Lecture Notes: Reading an Interface One Swap at a Time

The target is an AP2/ERF domain-containing protein from the Terrabacteria group.

Target sequence: MVKKVYVRNIDDYILVDDQDYERVNAFLWHITYAHQTRRCLAFIEGKKVALPKYITGVNHAYQKEKNLDFTRQNIGIDAHKYRYRQPQKNSSCPYKGVSYHKSTACSKKYRAMISLGDRQVFLGYFETDKEAAHAYNQAVVKYWNGNGYMNDI

Starting binder, the first parent sequence: MSEEEEREELRELLELAIYLIERYGFSEEEKRYLRRKVAEAREDEDIELAAKIYFKLFAIFDEKSDDDFPEELIRFDRILQKFFLRRRRQ

In silico complex, binder last:
Amino acid sequence: MVKKVYVRNIDDYILVDDQDYERVNAFLWHITYAHQTRRCLAFIEGKKVALPKYITGVNHAYQKEKNLDFTRQNIGIDAHKYRYRQPQKNSSCPYKGVSYHKSTACSKKYRAMISLGDRQVFLGYFETDKEAAHAYNQAVVKYWNGNGYMNDI
Amino acid sequence: MSEEEEREELRELLELAIYLIERYGFSEEEKRYLRRKVAEAREDEDIELAAKIYFKLFAIFDEKSDDDFPEELIRFDRILQKFFLRRRRQ
């Protein structure tokens, strides 16, 4: 069962489970779009708190689908959420794991890398962004069994 | 419970808004816009507009930093929460 909590800054409602309603509705929540991501936030005891963390009590809690649904079905706890982050829309290189390197000496200007937590793995330099993007996708298969964002090539 | 108490809360909120606008590095364009909204909220005794001012200020500070919020913004939030929690129980 779900209940609706009013969010004044968007003049709309978020959804929470019945068990979470009283705790959540005790605070003024607002939707922000800072840092290129939608978050639902409140001040609790003078600290900024994200709603998925407030509901679960876990630092790595995240909303699975970015919408107004904050039921526990739509909240995941995953230290590996970075694997599923999409590349930024306004990036000069639209593929995840791919950057342009203005090297004066090499025609292969696209660098592919994959982040394995706190370790970076160099995948190579490539002549095209699509080649580098393919290398990244192969690394997602190799290192994560395909459990990560895959570039659309 | 009293309308006078709510008027005093609104007055305090708008004073906090002005303090934040003037002390914390806003552009002159931002200041003009926000000052105008504060004046409207004061004239109309409009707590909902005061809340909109809060959310605008919050968004500006949140964009500048993830975890560095002035005490005046936190106090603003606290007064708004107290106000709306009281109204919800009515």

Every effect on binding described here rests on a computed interface score, and the structures are computed models too; nothing was measured in an experiment.

1. The first mutant combined D62->L + L73->V + L85->N. It was a far poorer predicted binder, so the parent sequence stayed as it was. In the parent, the binder's D62, on helix 3, formed salt bridges with the target's R39 and K48, touched its A34, and used its own backbone to hydrogen-bond to H35. On helix 4, the binder's L73 lay against the target's F43 and L85 against A26. The model could no longer place the mutant reliably, so its new contacts cannot be read. Losing the charge at 62 may have hurt, but three swaps came together and none can be singled out.

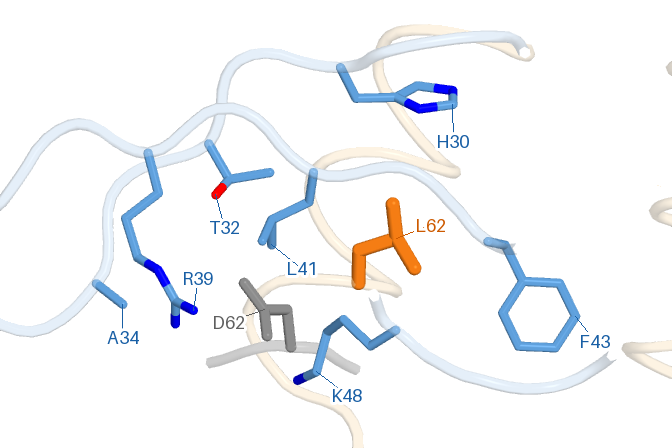
Close-up of D62->L with the old side chain in gray, the new one in orange, and target residues including A34, R39 and K48 in blue. Only one of the repeated predictions is pictured each time, with dashes for its possible hydrogen bonds; some don't hold up in repeat predictions, and the text doesn't count them.

2. The next mutant carried one swap, F69->R. Predicted affinity fell sharply, and the parent sequence was kept. The binder's F69 sits in the loop before helix 4, where its ring rested on the target's F43 and K48. With arginine there, no dependable placement was found. A likely reason is charge: R69 brings a positive group towards the target's K48, which is also positive. As the only change, this swap owns the result.

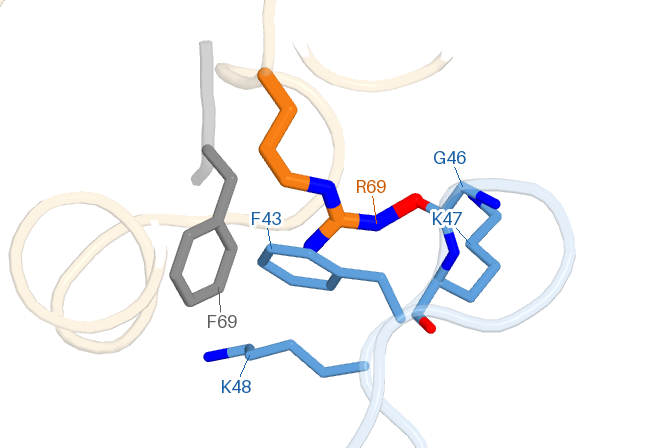
Close-up of F69->R, with the target's F43, G46, K47 and K48.

3. D62->E + D77->G came next. The mutant was predicted to bind about as well as the parent sequence, which was retained. On helix 3, the binder's E62 kept the salt bridges to the target's R39 and K48 and the backbone hydrogen bond to H35, and added a hydrogen bond to T32. On helix 4, D77 had touched the target's F43, while G77 only grazed L28. The preserved negative charge at 62 probably explains much of the steadiness.

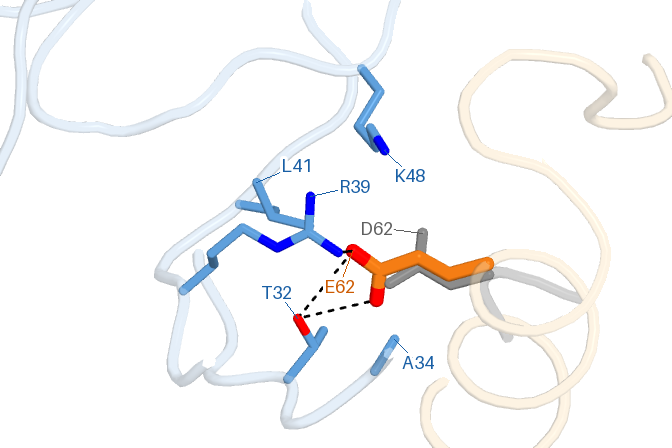
Close-up of D62->E, with the target's T32, A34, R39, L41 and K48.

4. This mutant joined E48->A + F55->A + I74->L. The modelled interaction became far weaker, and the parent sequence did not change. On helix 3, the binder's E48 had paired with the target's R8, and F55 had covered R8, N9 and H30. On helix 4, I74 had met F43 and G46. The mutant had no trustworthy placement. Alanine can replace neither the charge of E48 nor the broad ring of F55, which may be why, though the three effects cannot be separated.

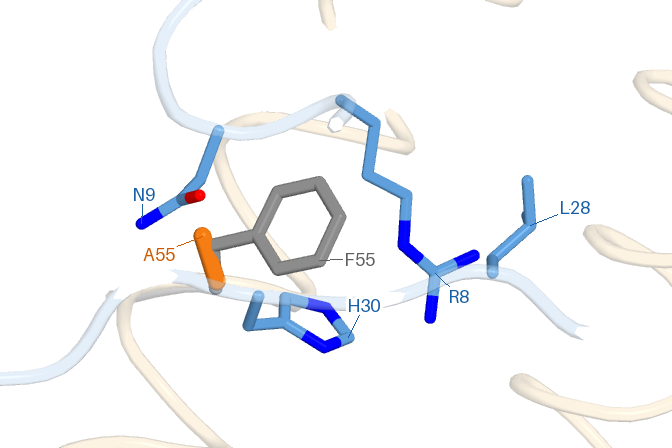
Close-up of F55->A, with the target's R8, N9, L28 and H30.

5. Y54->H + F84->Y were tried as a pair. The result was a much poorer predicted binder, and the parent sequence carried on. The binder's Y54, on helix 3, had rested on the target's H30; F84, on helix 4, had rested on R8. The modelled placement was lost. Tyrosine is close to phenylalanine in size and shape, so the smaller, more polar H54 is the likelier source of trouble, but this pair alone cannot prove it.

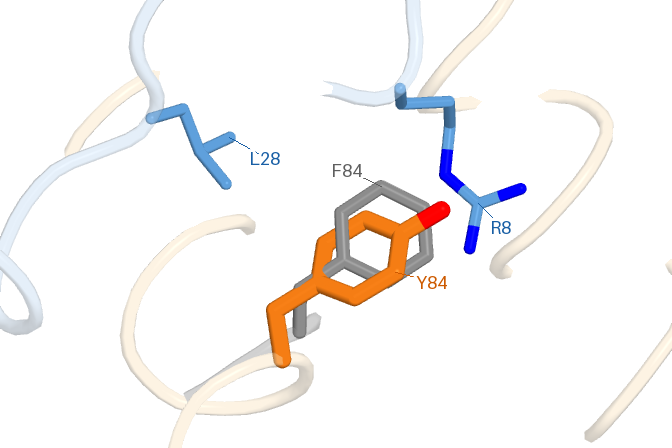
Close-up of F84->Y, with the target's R8 and L28.

6. D62->Q + E63->T changed two neighbours on helix 3. Predicted affinity fell, though not drastically, and the parent sequence was kept. The binder's Q62 still touched the target's A34 but lost the salt bridges to R39 and K48 and the backbone hydrogen bond to H35. E63 had touched A34, and its side chain had hydrogen-bonded to the backbone of H35; T63 held no lasting contact. Glutamine is polar but uncharged, so it could not replace the lost salt bridges, a probable part of the decline.

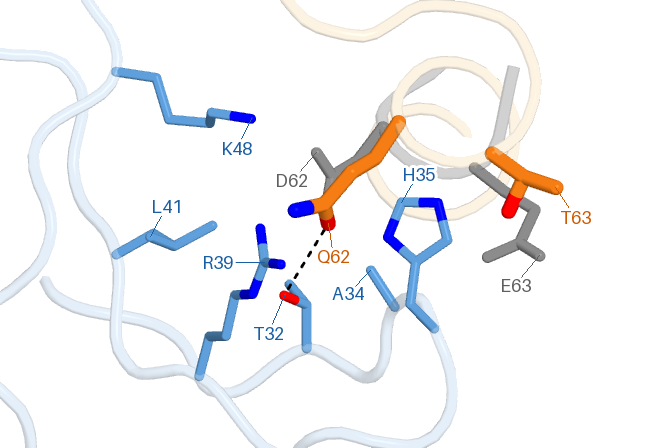
Close-up of D62->Q and E63->T, with target residues including A34, H35, R39 and K48.

7. The mutant D62->L + D77->S + L85->N followed. It was a better predicted binder and became the new parent sequence. The binder's L62 gave up the salt bridges but gained nonpolar contact with the target's T32, A34 and L41. S77 still touched F43, and the side chain of N85 hydrogen-bonded to the backbone of A26. The binder's D66 still paired with R39 and K48, which may be why the charge at 62 could be spared. D62->L and L85->N had also appeared in the first mutant, so their effect seems to depend on what accompanies them.

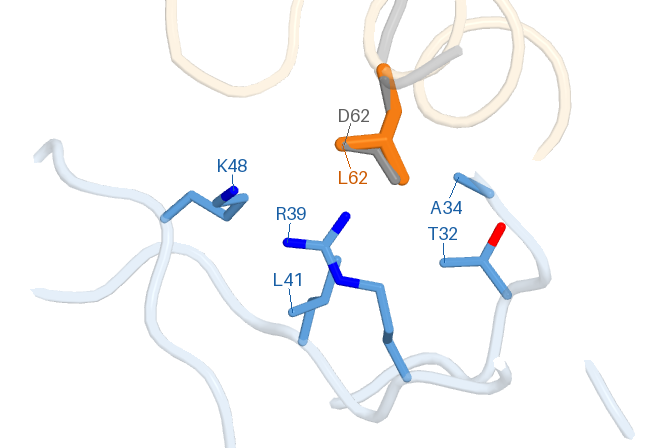
Close-up of D62->L, with the target's T32, A34, R39, L41 and K48.

8. A59->G + F84->V were then added to the new parent sequence. The modelled interaction weakened severely, and neither swap was carried forward. The binder's A59, on helix 3, had no steady contact with the target; F84, on helix 4, lay against R8. The mutant could not be placed with confidence. Valine is smaller than phenylalanine and has no ring, so it may cover R8 less well. Glycine can also loosen a helix, and the pair leaves the two causes tangled.

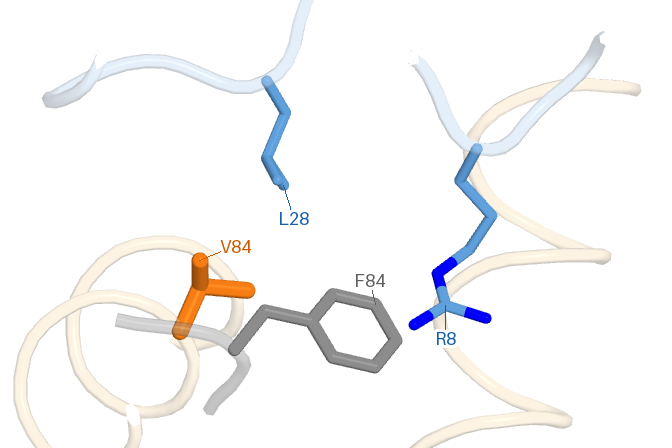
Close-up of F84->V, with the target's R8 and L28.

9. K64->R + F84->Y formed the next mutant. Predicted affinity rose, and both swaps entered the parent sequence. At 64, on helix 3, neither lysine nor arginine steadily touched the target. At 84, the binder's tyrosine rested on the target's R8 just as phenylalanine had, probably because both have a large aromatic ring. The listed contacts hardly changed, so they do not explain the gain. The result does show that F84->Y can be tolerated, which adds to the suspicion about Y54->H in paragraph 5.

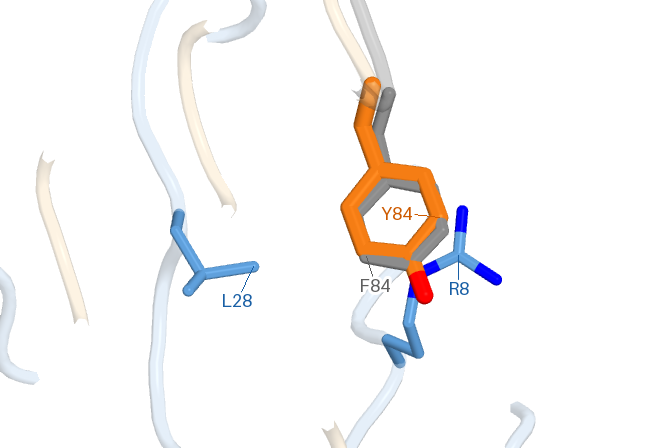
Close-up of F84->Y, with the target's R8 and L28.

10. I74->E + S77->G + Q81->V altered three positions on helix 4. This was a far poorer predicted binder, and the parent sequence stood. The binder's I74 had met the target's F43 and G46, S77 had touched F43, and Q81 had lain against F27 while its side chain hydrogen-bonded to the backbone of L28. No reliable placement remained. The side chain of V81 cannot form a hydrogen bond, which may have contributed, but so may the charge introduced at 74.

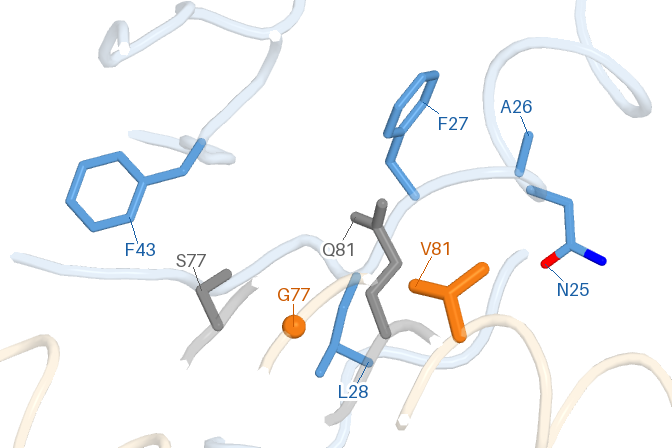
Close-up of Q81->V and S77->G, with the target's N25, A26, F27, L28 and F43.

11. F76->M was tested alone, on helix 4. The mutant was predicted to bind better and became the parent sequence. Neither phenylalanine nor methionine at 76 steadily touched the target. The one recorded change was a loss: the binder's D67 no longer formed a salt bridge with the target's K48. The contacts therefore leave the improvement unexplained, though the swap itself clearly earns the credit.

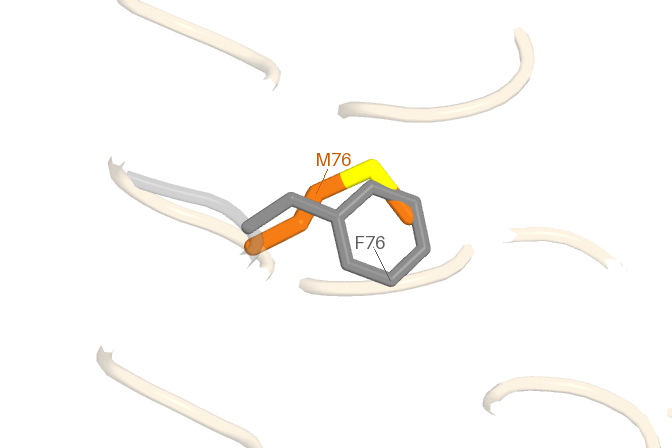
Close-up of F76->M, with no target residue close enough to be drawn.

12. F55->L + L62->Q brought two changes to helix 3. The modelled interaction got weaker, and the parent sequence was unchanged. The binder's L55 kept the target's R8 and N9 but lost L28 and H30. Q62 kept T32 but lost A34, L41 and the backbone hydrogen bond to H35. The salt bridge between the binder's D67 and the target's K48 returned, yet did not rescue the mutant. Polar glutamine probably suits the nonpolar part of this surface less well than leucine, although F55->L may share the blame.

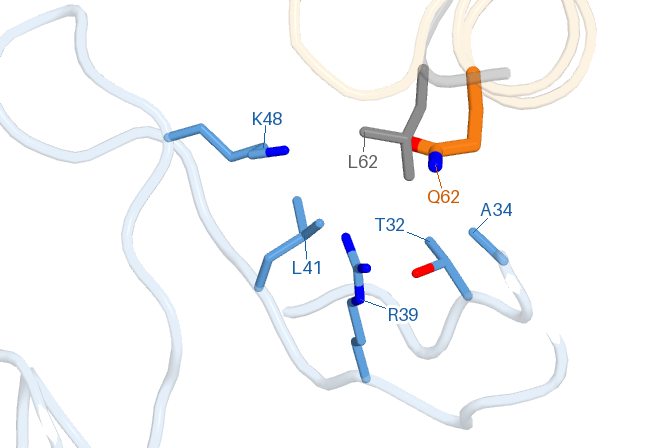
Close-up of L62->Q, with the target's T32, A34, R39, L41 and K48.

13. E5->D + I53->A went in together. Predicted affinity was essentially level, and the parent sequence was retained. The binder's residues 5, on helix 1, and 53, on helix 3, had no steady contact with the target before or after. Elsewhere, a hydrogen bond from the side chain of R88 to the backbone of N25 disappeared, while D67 regained its salt bridge with K48. Swaps away from the target would be expected to matter less, and that fits here.

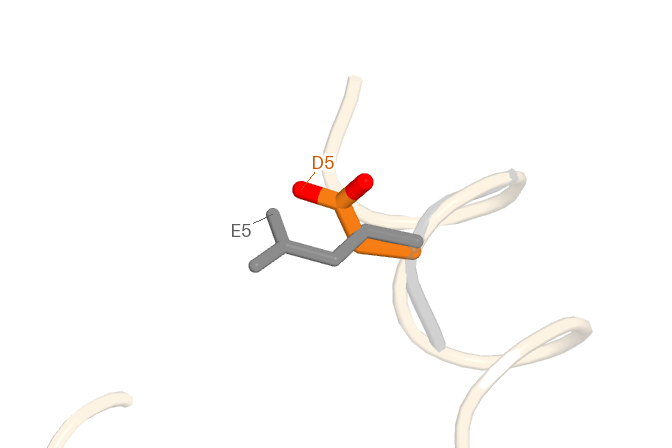
Close-up of E5->D, with no target residue close enough to be drawn.

14. L62->M was made alone. The mutant matched the parent sequence in predicted binding, so the parent was kept. On helix 3, the binder's M62 held the same contacts as leucine: the target's T32, A34 and L41, plus the backbone hydrogen bond to H35. Both side chains are nonpolar and similar in size, which likely explains the match. Some nearby contacts from the binder's F58 and L73 were lost without a clear cost.

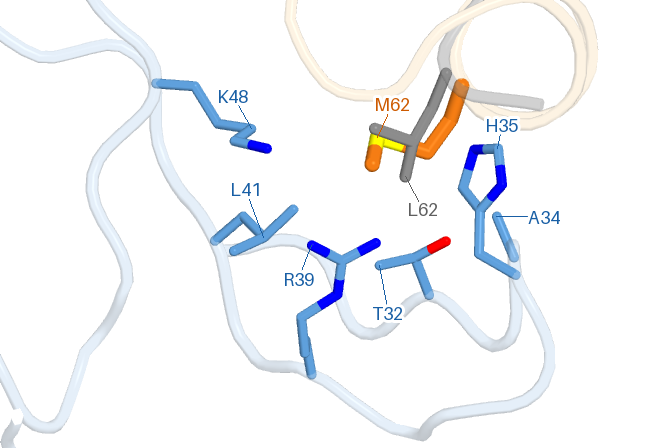
Close-up of L62->M, with target residues including T32, A34, H35 and L41.

15. R89->A removed a long, charged side chain near the end of helix 4. Predicted binding barely moved, and the parent sequence remained in place. Neither the binder's R89 nor A89 steadily touched the target, which probably accounts for the small effect.

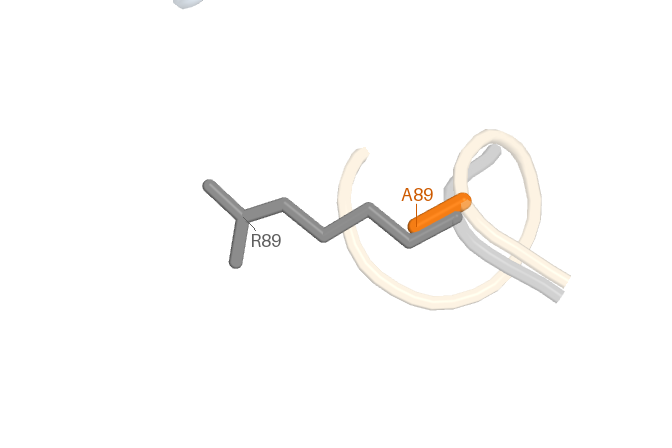
Close-up of R89->A, with no target residue close enough to be drawn.

16. F58->L + I74->Y + S77->F made up the next mutant. It was a far poorer predicted binder, and the parent sequence was kept. On helix 3, the binder's F58 had covered the target's H30, T32, L41 and F43. On helix 4, I74 had met F43 and G46, and S77 had touched F43. The model lost its confident placement. Y74 and F77 are both bulkier than the residues they replaced, so crowding is possible, but the loss of the ring at 58 cannot be ruled out.

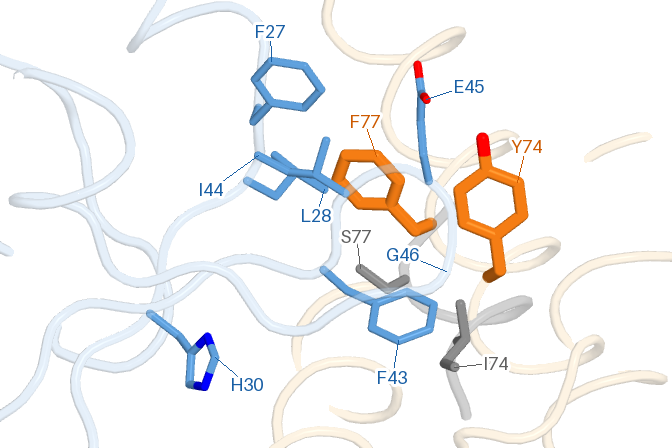
Close-up of I74->Y and S77->F, with target residues including L28, H30, F43 and G46.

17. S2->D + Y54->L + S77->H were combined. Predicted affinity dropped steeply, and the parent sequence stayed. The binder's residue 2, on helix 1, touched nothing steadily in either form. On helix 3, Y54 had rested on the target's L28 and H30 and hydrogen-bonded to H30; L54 kept none of this. On helix 4, H77 still touched F43 and gained a side-chain hydrogen bond to its backbone. The whole binder shifted, and F58 lost T32 and L41. Leucine's side chain cannot hydrogen-bond, a plausible part of the loss, though H77 may also have contributed.

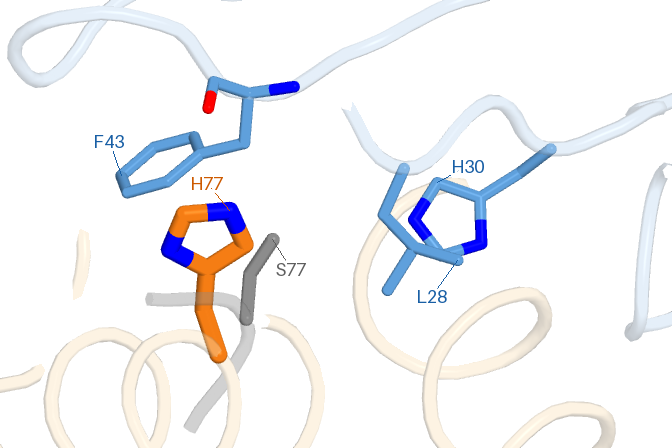
Close-up of S77->H, with the target's L28, H30 and F43.

The best design overall was the mutant from paragraph 11, carrying D62->L, K64->R, F76->M, D77->S, F84->Y and L85->N. It was a far better predicted binder than the starting design.

Final binder sequence: MSEEEEREELRELLELAIYLIERYGFSEEEKRYLRRKVAEAREDEDIELAAKIYFKLFAIFLERSDDDFPEELIRMSRILQKFYNRRRRQ

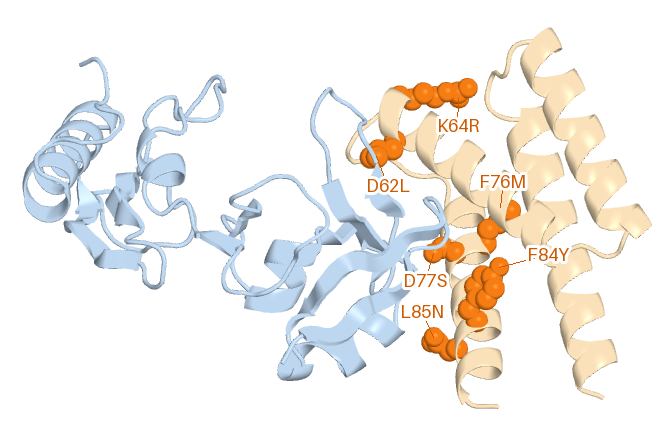
The whole final complex, with the target in pale blue, the binder in pale orange, and the side chains that differ from the start as orange spheres.

What this target wants from a binder, as far as the predictions favor it, is a largely nonpolar face on helices 3 and 4 with a few well-placed polar groups. On helix 3, the binder's Y54, F55 and F58 cover the target's L28, H30 and F43 and their surroundings. Every mutant that changed one of them did worse, always alongside other swaps, so keeping the aromatic rings is the cautious choice. In the loop, F69 has the clearest case: arginine alone was very damaging beside the target's F43 and K48.

Position 62 accepts two solutions. An acid can pair with the target's R39 and K48, or leucine or methionine can lie against T32, A34 and L41. Glutamine did worse both times, each time with a partner swap. The binder's D66 also pairs with R39 and K48 and was never varied, so keeping it is sensible but untested.

On helix 4, I74 is best left alone, since leucine, glutamate and tyrosine all appeared in failed combinations. Small serine works at 77, while phenylalanine and histidine appeared only in poor mutants. Q81 and N85 offer side-chain hydrogen bonds to the target's backbone, and an aromatic residue at 84 suits R8. Avoid adding positive charge near K48 or trimming the aromatic rings. Positions that do not touch the target often tolerate change, but F76->M shows that they can still matter.